Scientist: The target is an antibiotic biosynthesis monooxygenase from Gammaproteobacteria: MPQGRFIQPLMAGITTQGAKVFIAVYEFQIKDNMELLFREAWLEVTKSIYQNCGSFGSRLHTSETPNILIGYAQWPSREQWEKDHELTDALYAKARNGMRRCLVQTKTVYKLEVCDDYLQTVLA

The starting minibinder is: QLPTLSDAMEIIGKTLGEEAQYKAFSVVAEREIALEAQGVKVDDEKIDEVARETVKEFLAAGANQ

Co-folded model of the target and the binder:
Amino acid sequence: MPQGRFIQPLMAGITTQGAKVFIAVYEFQIKDNMELLFREAWLEVTKSIYQNCGSFGSRLHTSETPNILIGYAQWPSREQWEKDHELTDALYAKARNGMRRCLVQTKTVYKLEVCDDYLQTVLA
Amino acid sequence: QLPTLSDAMEIIGKTLGEEAQYKAFSVVAEREIALEAQGVKVDDEKIDEVARETVKEFLAAGANQ
């Protein structure tokens, strides 16, 4: 009996730990005229999260709806995203408070696991 | 109606520019943290009050230059 090799599919979106890459999608409803201040604070918050909490990074997007921004965050797993990341740094606390004060509300609108991934690097 | 945080930041931005606006917003955030450390509840009305006081200070400093 020949022993056939099982062809293993490429498991796009799988980390080196075997967990599926997790995506959180956030909707940010911004107070009138506070988008620029929100974006500055958001950037400082996301940098701290990336550096200290094991995030794979994030992106912020404008939308077709005035004062609505969409955040997209990548994580090595849902479990890493769910952890209570108690950041106590003063610079983080200031940025977090600033970000919060720009918001009418925020929602986690999607919690996703990457099943197939064909995203390509774009120039610049 | 009294100016909100958003109104206060807009006034500074139009009057003194974006750099001053970011600095004033940073001062508001620092003051919120200080109030929280003192046990003061900082709701929307309190933050608006802090922002109005901060705007007054920034405009006064700009007028003295």

All structures and binding effects here come from computation rather than measurement. The first step is Q21S, in the binder's second helix. How does it fare?

Colleague: It comes out far behind the starting design in the prediction. Binder Q21 rests against target L37, and with serine the binder cannot be placed reliably. Serine may be too short to cover that leucine. The starting design remains the incumbent, the best so far.

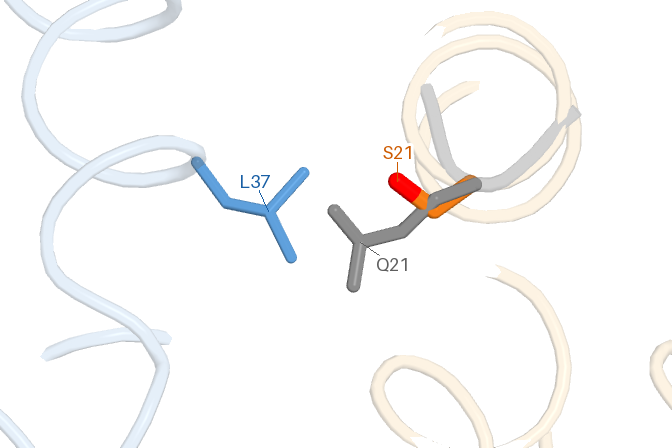
Q21S beside target L37, with the old side chain in gray, the new one in orange and the target in blue. Here and below, any dashes link polar atoms that lie close in one sampled model; the description keeps to bonds found in a majority of the models.

Scientist: What about I47V, in the third helix?

Colleague: That edit is predicted to diminish binding, so it is dropped. Valine still meets target R101, as isoleucine does, but binder E32 loses contact with target N97, and binder E36 loses its salt bridge to target R100. Removing one carbon may shift how the neighboring helix sits.

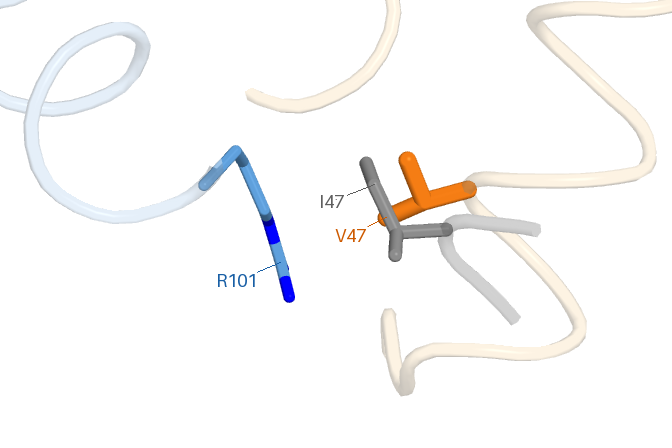
I47V beside target R101.

Scientist: And D43E, in the loop before that third helix?

Colleague: Predicted binding is about the same, and the incumbent stays. Both acids only graze target R101, so the extra length seems to have little to act on.

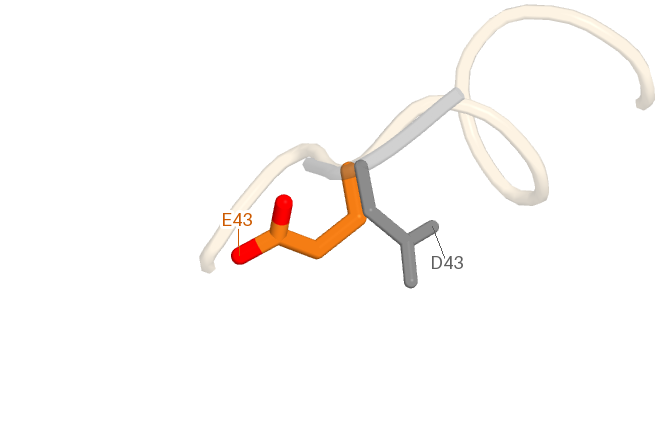
D43E, with no target residue near enough to draw.

Scientist: Back at binder position 47, what does I47W do?

Colleague: It falls far behind in the prediction. Isoleucine lies against target R101, whereas the tryptophan variant has no dependable placement. Since smaller and larger replacements both do worse, I infer a space that fits isoleucine closely. I47 stays.

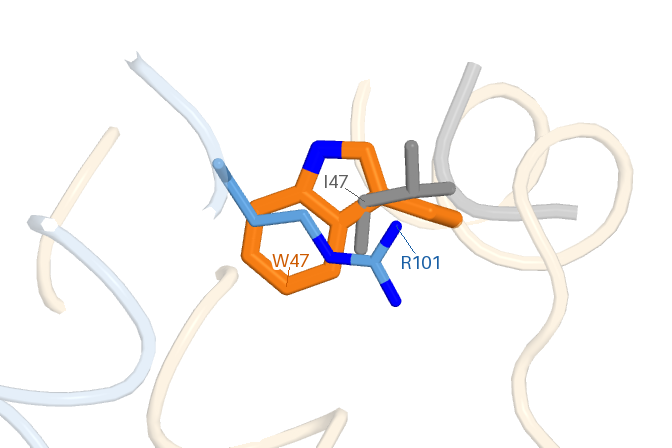
I47W beside target R101.

Scientist: How does E10N, in the first helix, compare?

Colleague: It comes out level in the prediction and is not kept. Binder E10 hydrogen-bonds to target N33, while asparagine makes no lasting target contact. That hydrogen bond apparently brings little net benefit, as is common when water can satisfy the same groups.

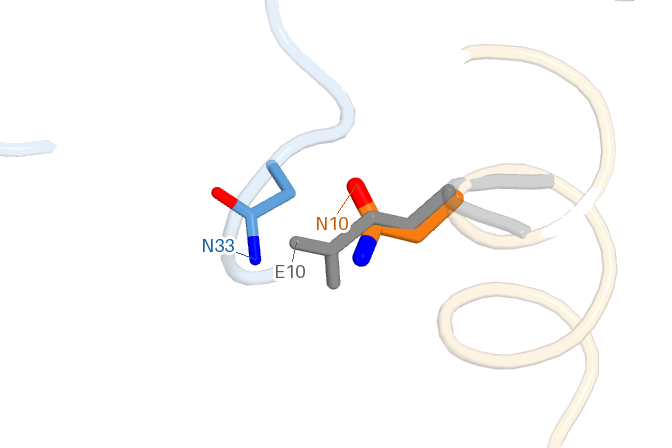
E10N beside target N33.

Scientist: The next step is E36M, in the second helix.

Colleague: It is predicted to diminish binding sharply, so glutamate stays. Binder E36 forms a salt bridge with target R100, which uncharged methionine cannot do. That loss may contribute, but the variant's position is too uncertain to trace its contacts.

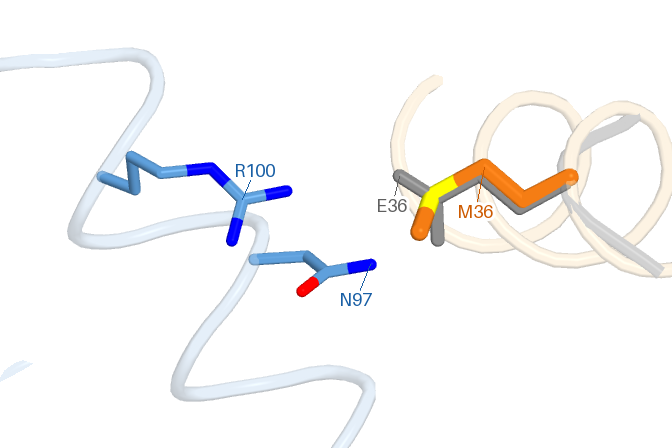
E36M laid onto the earlier design's pose, with target N97 and R100.

Scientist: And E30H, earlier in the same helix?

Colleague: The prediction puts it far behind, and it is discarded. Binder E30 lies along target K94 and pairs with its positive charge. With histidine, no trustworthy arrangement emerges. A mostly neutral ring is plausibly a poorer partner for lysine in both shape and charge.

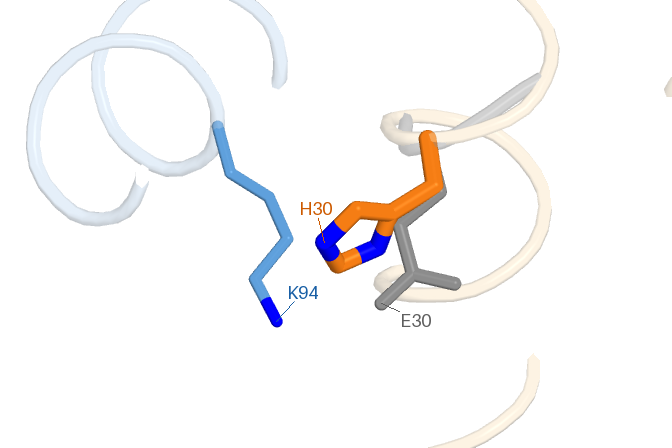
E30H laid onto the earlier design's pose, with target K94.

Scientist: What happens with E10G, which removes that first-helix side chain?

Colleague: It comes out far ahead in the prediction and becomes the incumbent. Glutamate's hydrogen bond to target N33 gives way to a glancing contact. Meanwhile binder S6 trades its hydrogen bond to the backbone of target D32 for one from its own backbone to target N33. Binder F25 gains contact with target R101 and binder A29 with target K94, though binder I33 leaves target A93. Glycine usually costs helix stability, but here the missing side chain may let the binder settle in a way that glutamate and asparagine do not.

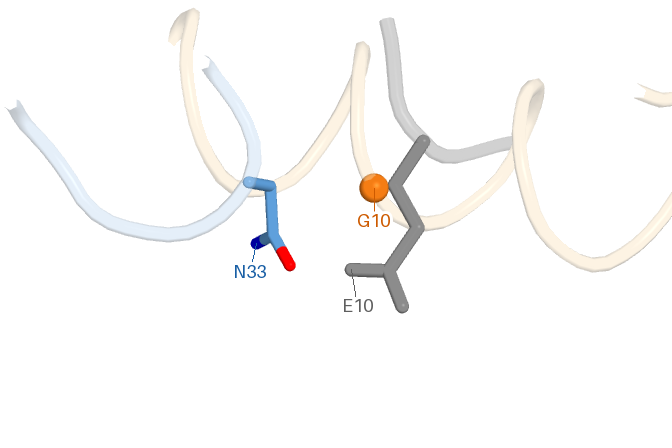
E10G beside target N33.

Scientist: With G10 carried forward, how does F25N do in the second helix?

Colleague: It is predicted to diminish binding greatly and is dropped. Binder F25 nestles among target M34, L37, G98, R101 and C102, while the asparagine variant cannot be positioned with confidence. A small polar amide probably cannot replace a ring on this largely nonpolar patch.

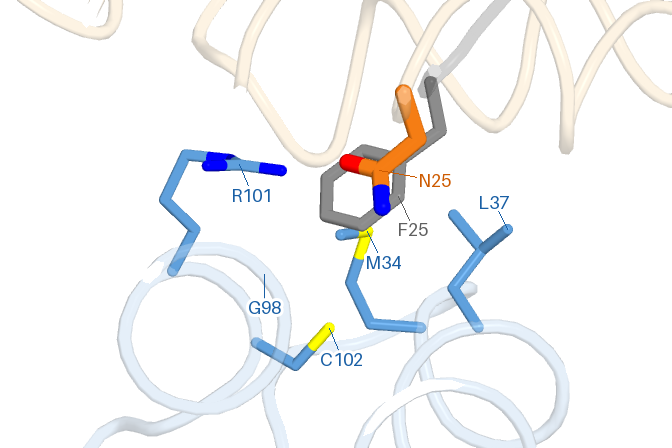
F25N among target M34, L37, G98, R101 and C102.

Scientist: And F25I, at the same spot?

Colleague: That also lands far behind in the prediction, so F25 stays. Again there is no reliable complex to compare with the ring's contacts. Being hydrophobic seems insufficient, perhaps because branched isoleucine lacks phenylalanine's reach and flat face.

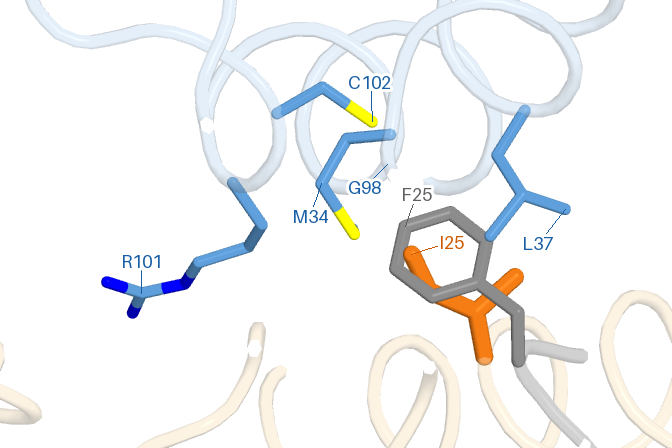
F25I among target M34, L37, G98, R101 and C102.

Scientist: What about E18L, near the start of that helix?

Colleague: The prediction is essentially a tie, and the incumbent holds. Either side chain touches target L36. Pairing two leucines sounds attractive, but it brings in no further partner here, and the position seems to tolerate either chemistry.

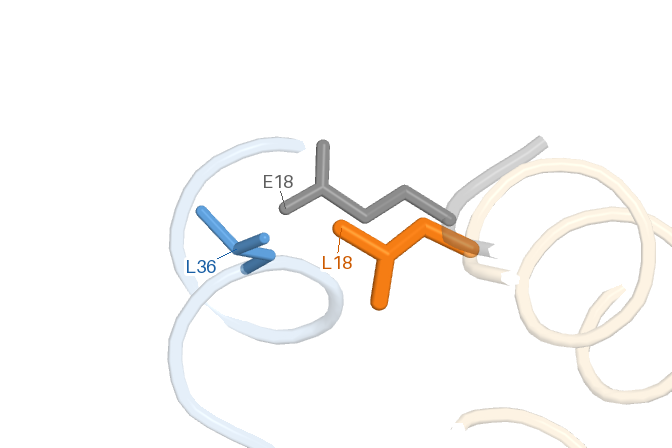
E18L beside target L36.

Scientist: Returning to the first helix, how does G10D fare?

Colleague: It comes out far behind in the prediction, so glycine stays. Aspartate presses against target N33, which glycine only brushes. Binder S6 reverts from target N33 to the backbone of target D32, and binder F25 loses target R101. This supports the idea that a side chain here obstructs the more favorable seating, even while making a contact of its own.

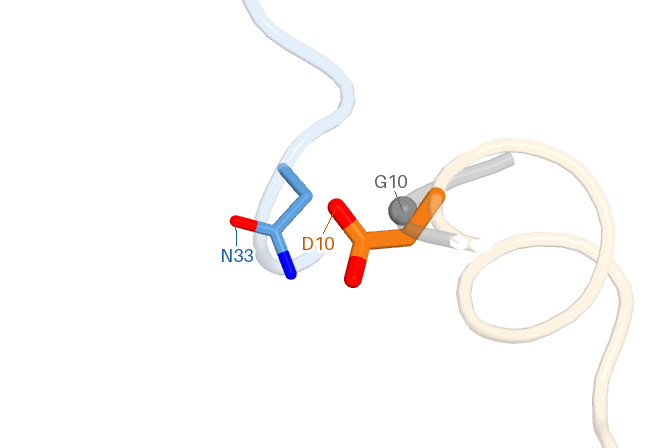
G10D beside target N33.

Scientist: What does F25W do in the second helix?

Colleague: Tryptophan is predicted to diminish binding by a wide margin and is not kept. It reaches the same target residues as phenylalanine, M34, L37, G98, R101 and C102, so the contacts do not explain the result. Taken with asparagine and isoleucine, it suggests a site particular about size and shape.

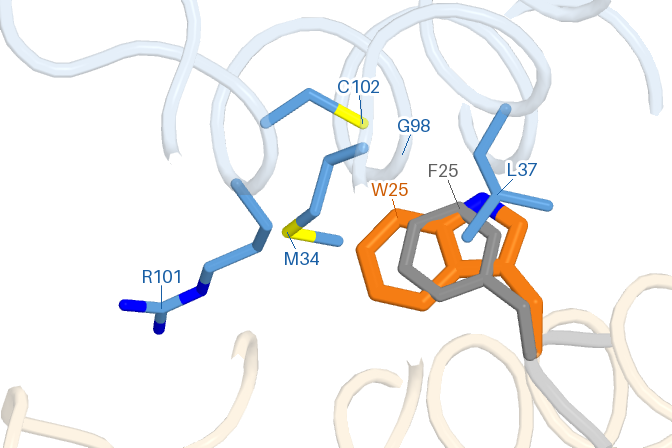
F25W among target M34, L37, G98, R101 and C102.

Scientist: The next step is M9L, in the first helix.

Colleague: It ends up far behind in the prediction, and methionine stays. Both residues touch target L37, but with leucine, binder F25 loses target M34 and R101. Binder S6 switches from target N33 back to target D32, and binder I33 regains target A93. Branched leucine may disturb a seating that flexible methionine allows.

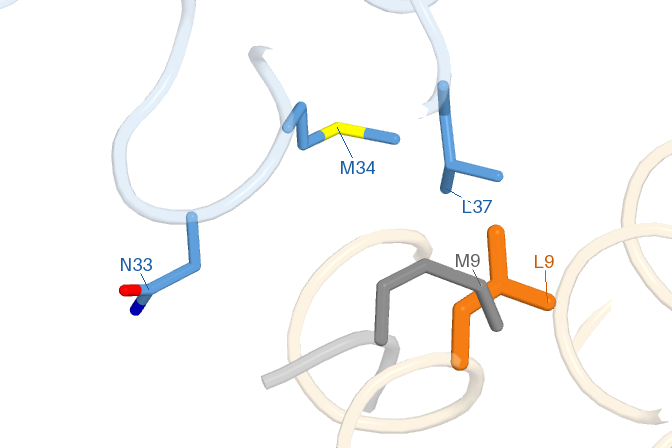
M9L with target N33, M34 and L37.

Scientist: How about Q21W, in the second helix?

Colleague: The edit is predicted to diminish binding severely, so it is dropped. In the incumbent, binder Q21 touches target L37 and hydrogen-bonds to the backbone of target N33. Tryptophan covers target L36 and L37 but loses that bond. Binder E18 loses target L36, binder F25 loses target R101, and binder S6 swaps target N33 for D32. New contacts from binder I33 to target A93 and binder E36 to target N97 evidently do not compensate. Glutamine may offer a mix of reach and polarity that neither serine nor tryptophan matches.

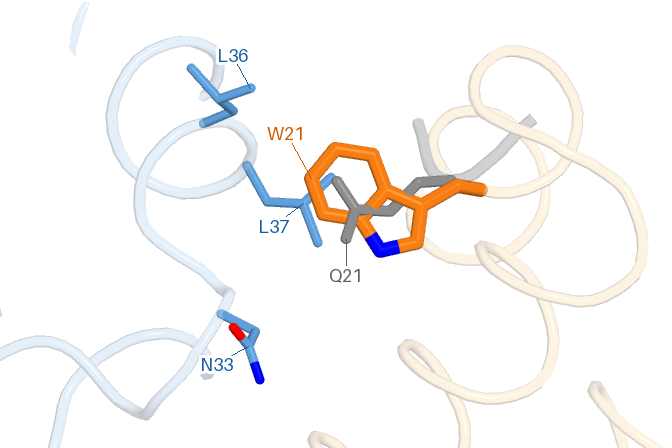
Q21W with target N33, L36 and L37.

Scientist: And I33V, further along that helix?

Colleague: Predicted binding hardly moves, and the incumbent remains. Valine rests against target K94 just as isoleucine does, and binder E36 gains a hydrogen bond to target N97. Isoleucine's extra carbon seems dispensable here.

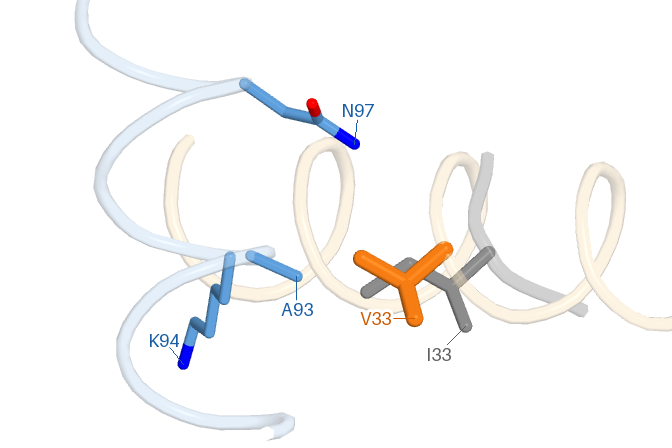
I33V with target A93, K94 and N97.

Scientist: What about D43N, in the loop?

Colleague: It comes out about even in the prediction and is not carried forward. Asparagine skims target R101 as aspartate does, although binder E32 loses its salt bridge to target R100. The charge at this loop position appears to matter little.

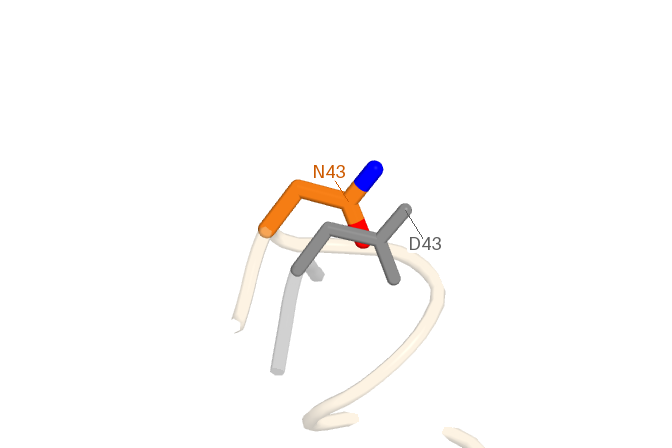
D43N, with no target residue near enough to draw.

Scientist: Back in the second helix, how does I33E fare?

Colleague: It is predicted to boost binding and becomes the incumbent. Isoleucine's contact with target K94 disappears, and glutamate finds no consistent partner. Binder E32 gains a hydrogen bond to target N97, but target K94 loses its hydrogen bond with binder S26, its contact with binder A29 and its salt bridge with binder E30. These contacts do not explain the gain. An extra acid may simply suit a surface bearing target K94, R100 and R101.

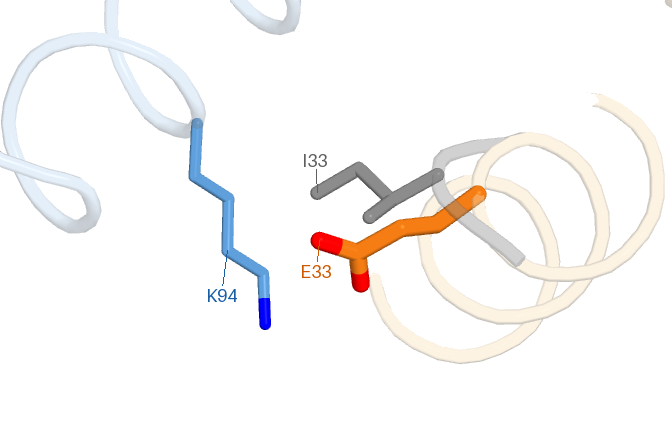
I33E beside target K94.

Scientist: With G10 and E33 in the binder, what does A29I do in the same helix?

Colleague: It comes out ahead in the prediction and is kept. Alanine has no persistent target contact in the incumbent, whereas isoleucine reaches target K94, N97, G98 and R101. Binder M9 gains target M34, and binder S26 and E30 pick up a hydrogen bond and a packing contact, respectively, with target K94. Binder E32 gives up its bond to target N97. The larger side chain probably fills a gap over target G98, between the nonpolar stems of the lysine and arginine.

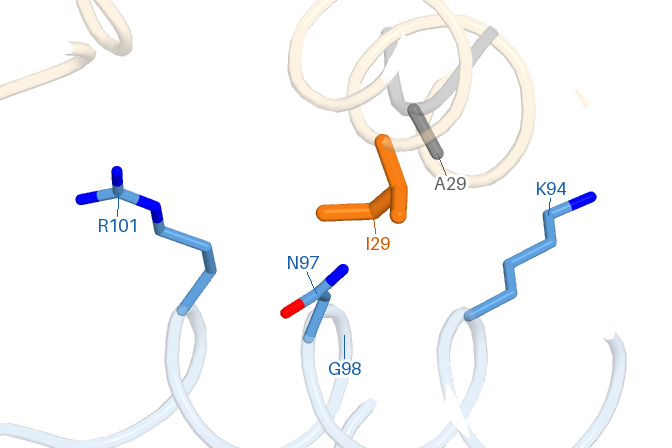
A29I with target K94, N97, G98 and R101.

Scientist: Which design is best overall?

Colleague: The one carrying E10G, A29I and I33E, which comes out far ahead of the start in the prediction. Its sequence is: QLPTLSDAMGIIGKTLGEEAQYKAFSVVIEREEALEAQGVKVDDEKIDEVARETVKEFLAAGANQ

Its interface is modelled with confidence. In this complex binder E33 does have partners, lying against target K94 and hydrogen-bonding to that residue's backbone and to target N97.

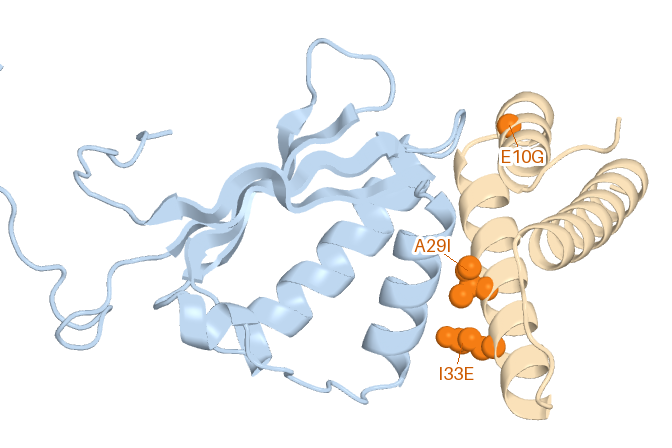
The whole final complex, with the target in pale blue, the binder in pale orange and the side chains changed by E10G, A29I and I33E as orange spheres.

Scientist: So what does this target want from a binder?

Colleague: The predictions favor a closely fitted nonpolar center. That means phenylalanine at binder position 25 against target M34, L37, G98, R101 and C102, supported by binder M9, I29 and I47. Near target N33, they favor glycine at binder position 10, with the backbone of binder S6 and the side chain of binder Q21 supplying hydrogen bonds.

Around target K94, R100 and R101 they favor acids. Binder E30, E32 and D44 form the final salt bridges, though the latter two are never varied, and binder E33 adds polar contacts. Binder E36 is preferred to methionine, even though its salt bridge is absent from the final model. Binder positions 18 and 43 tolerate the replacements tried.

The predictions argue against restoring a side chain at binder position 10, resizing those at 21, 25 or 47, putting leucine at 9, or giving up the acids at 30 and 36. They favor edits that help the whole binder sit well, even when the edited residue itself touches less of the target.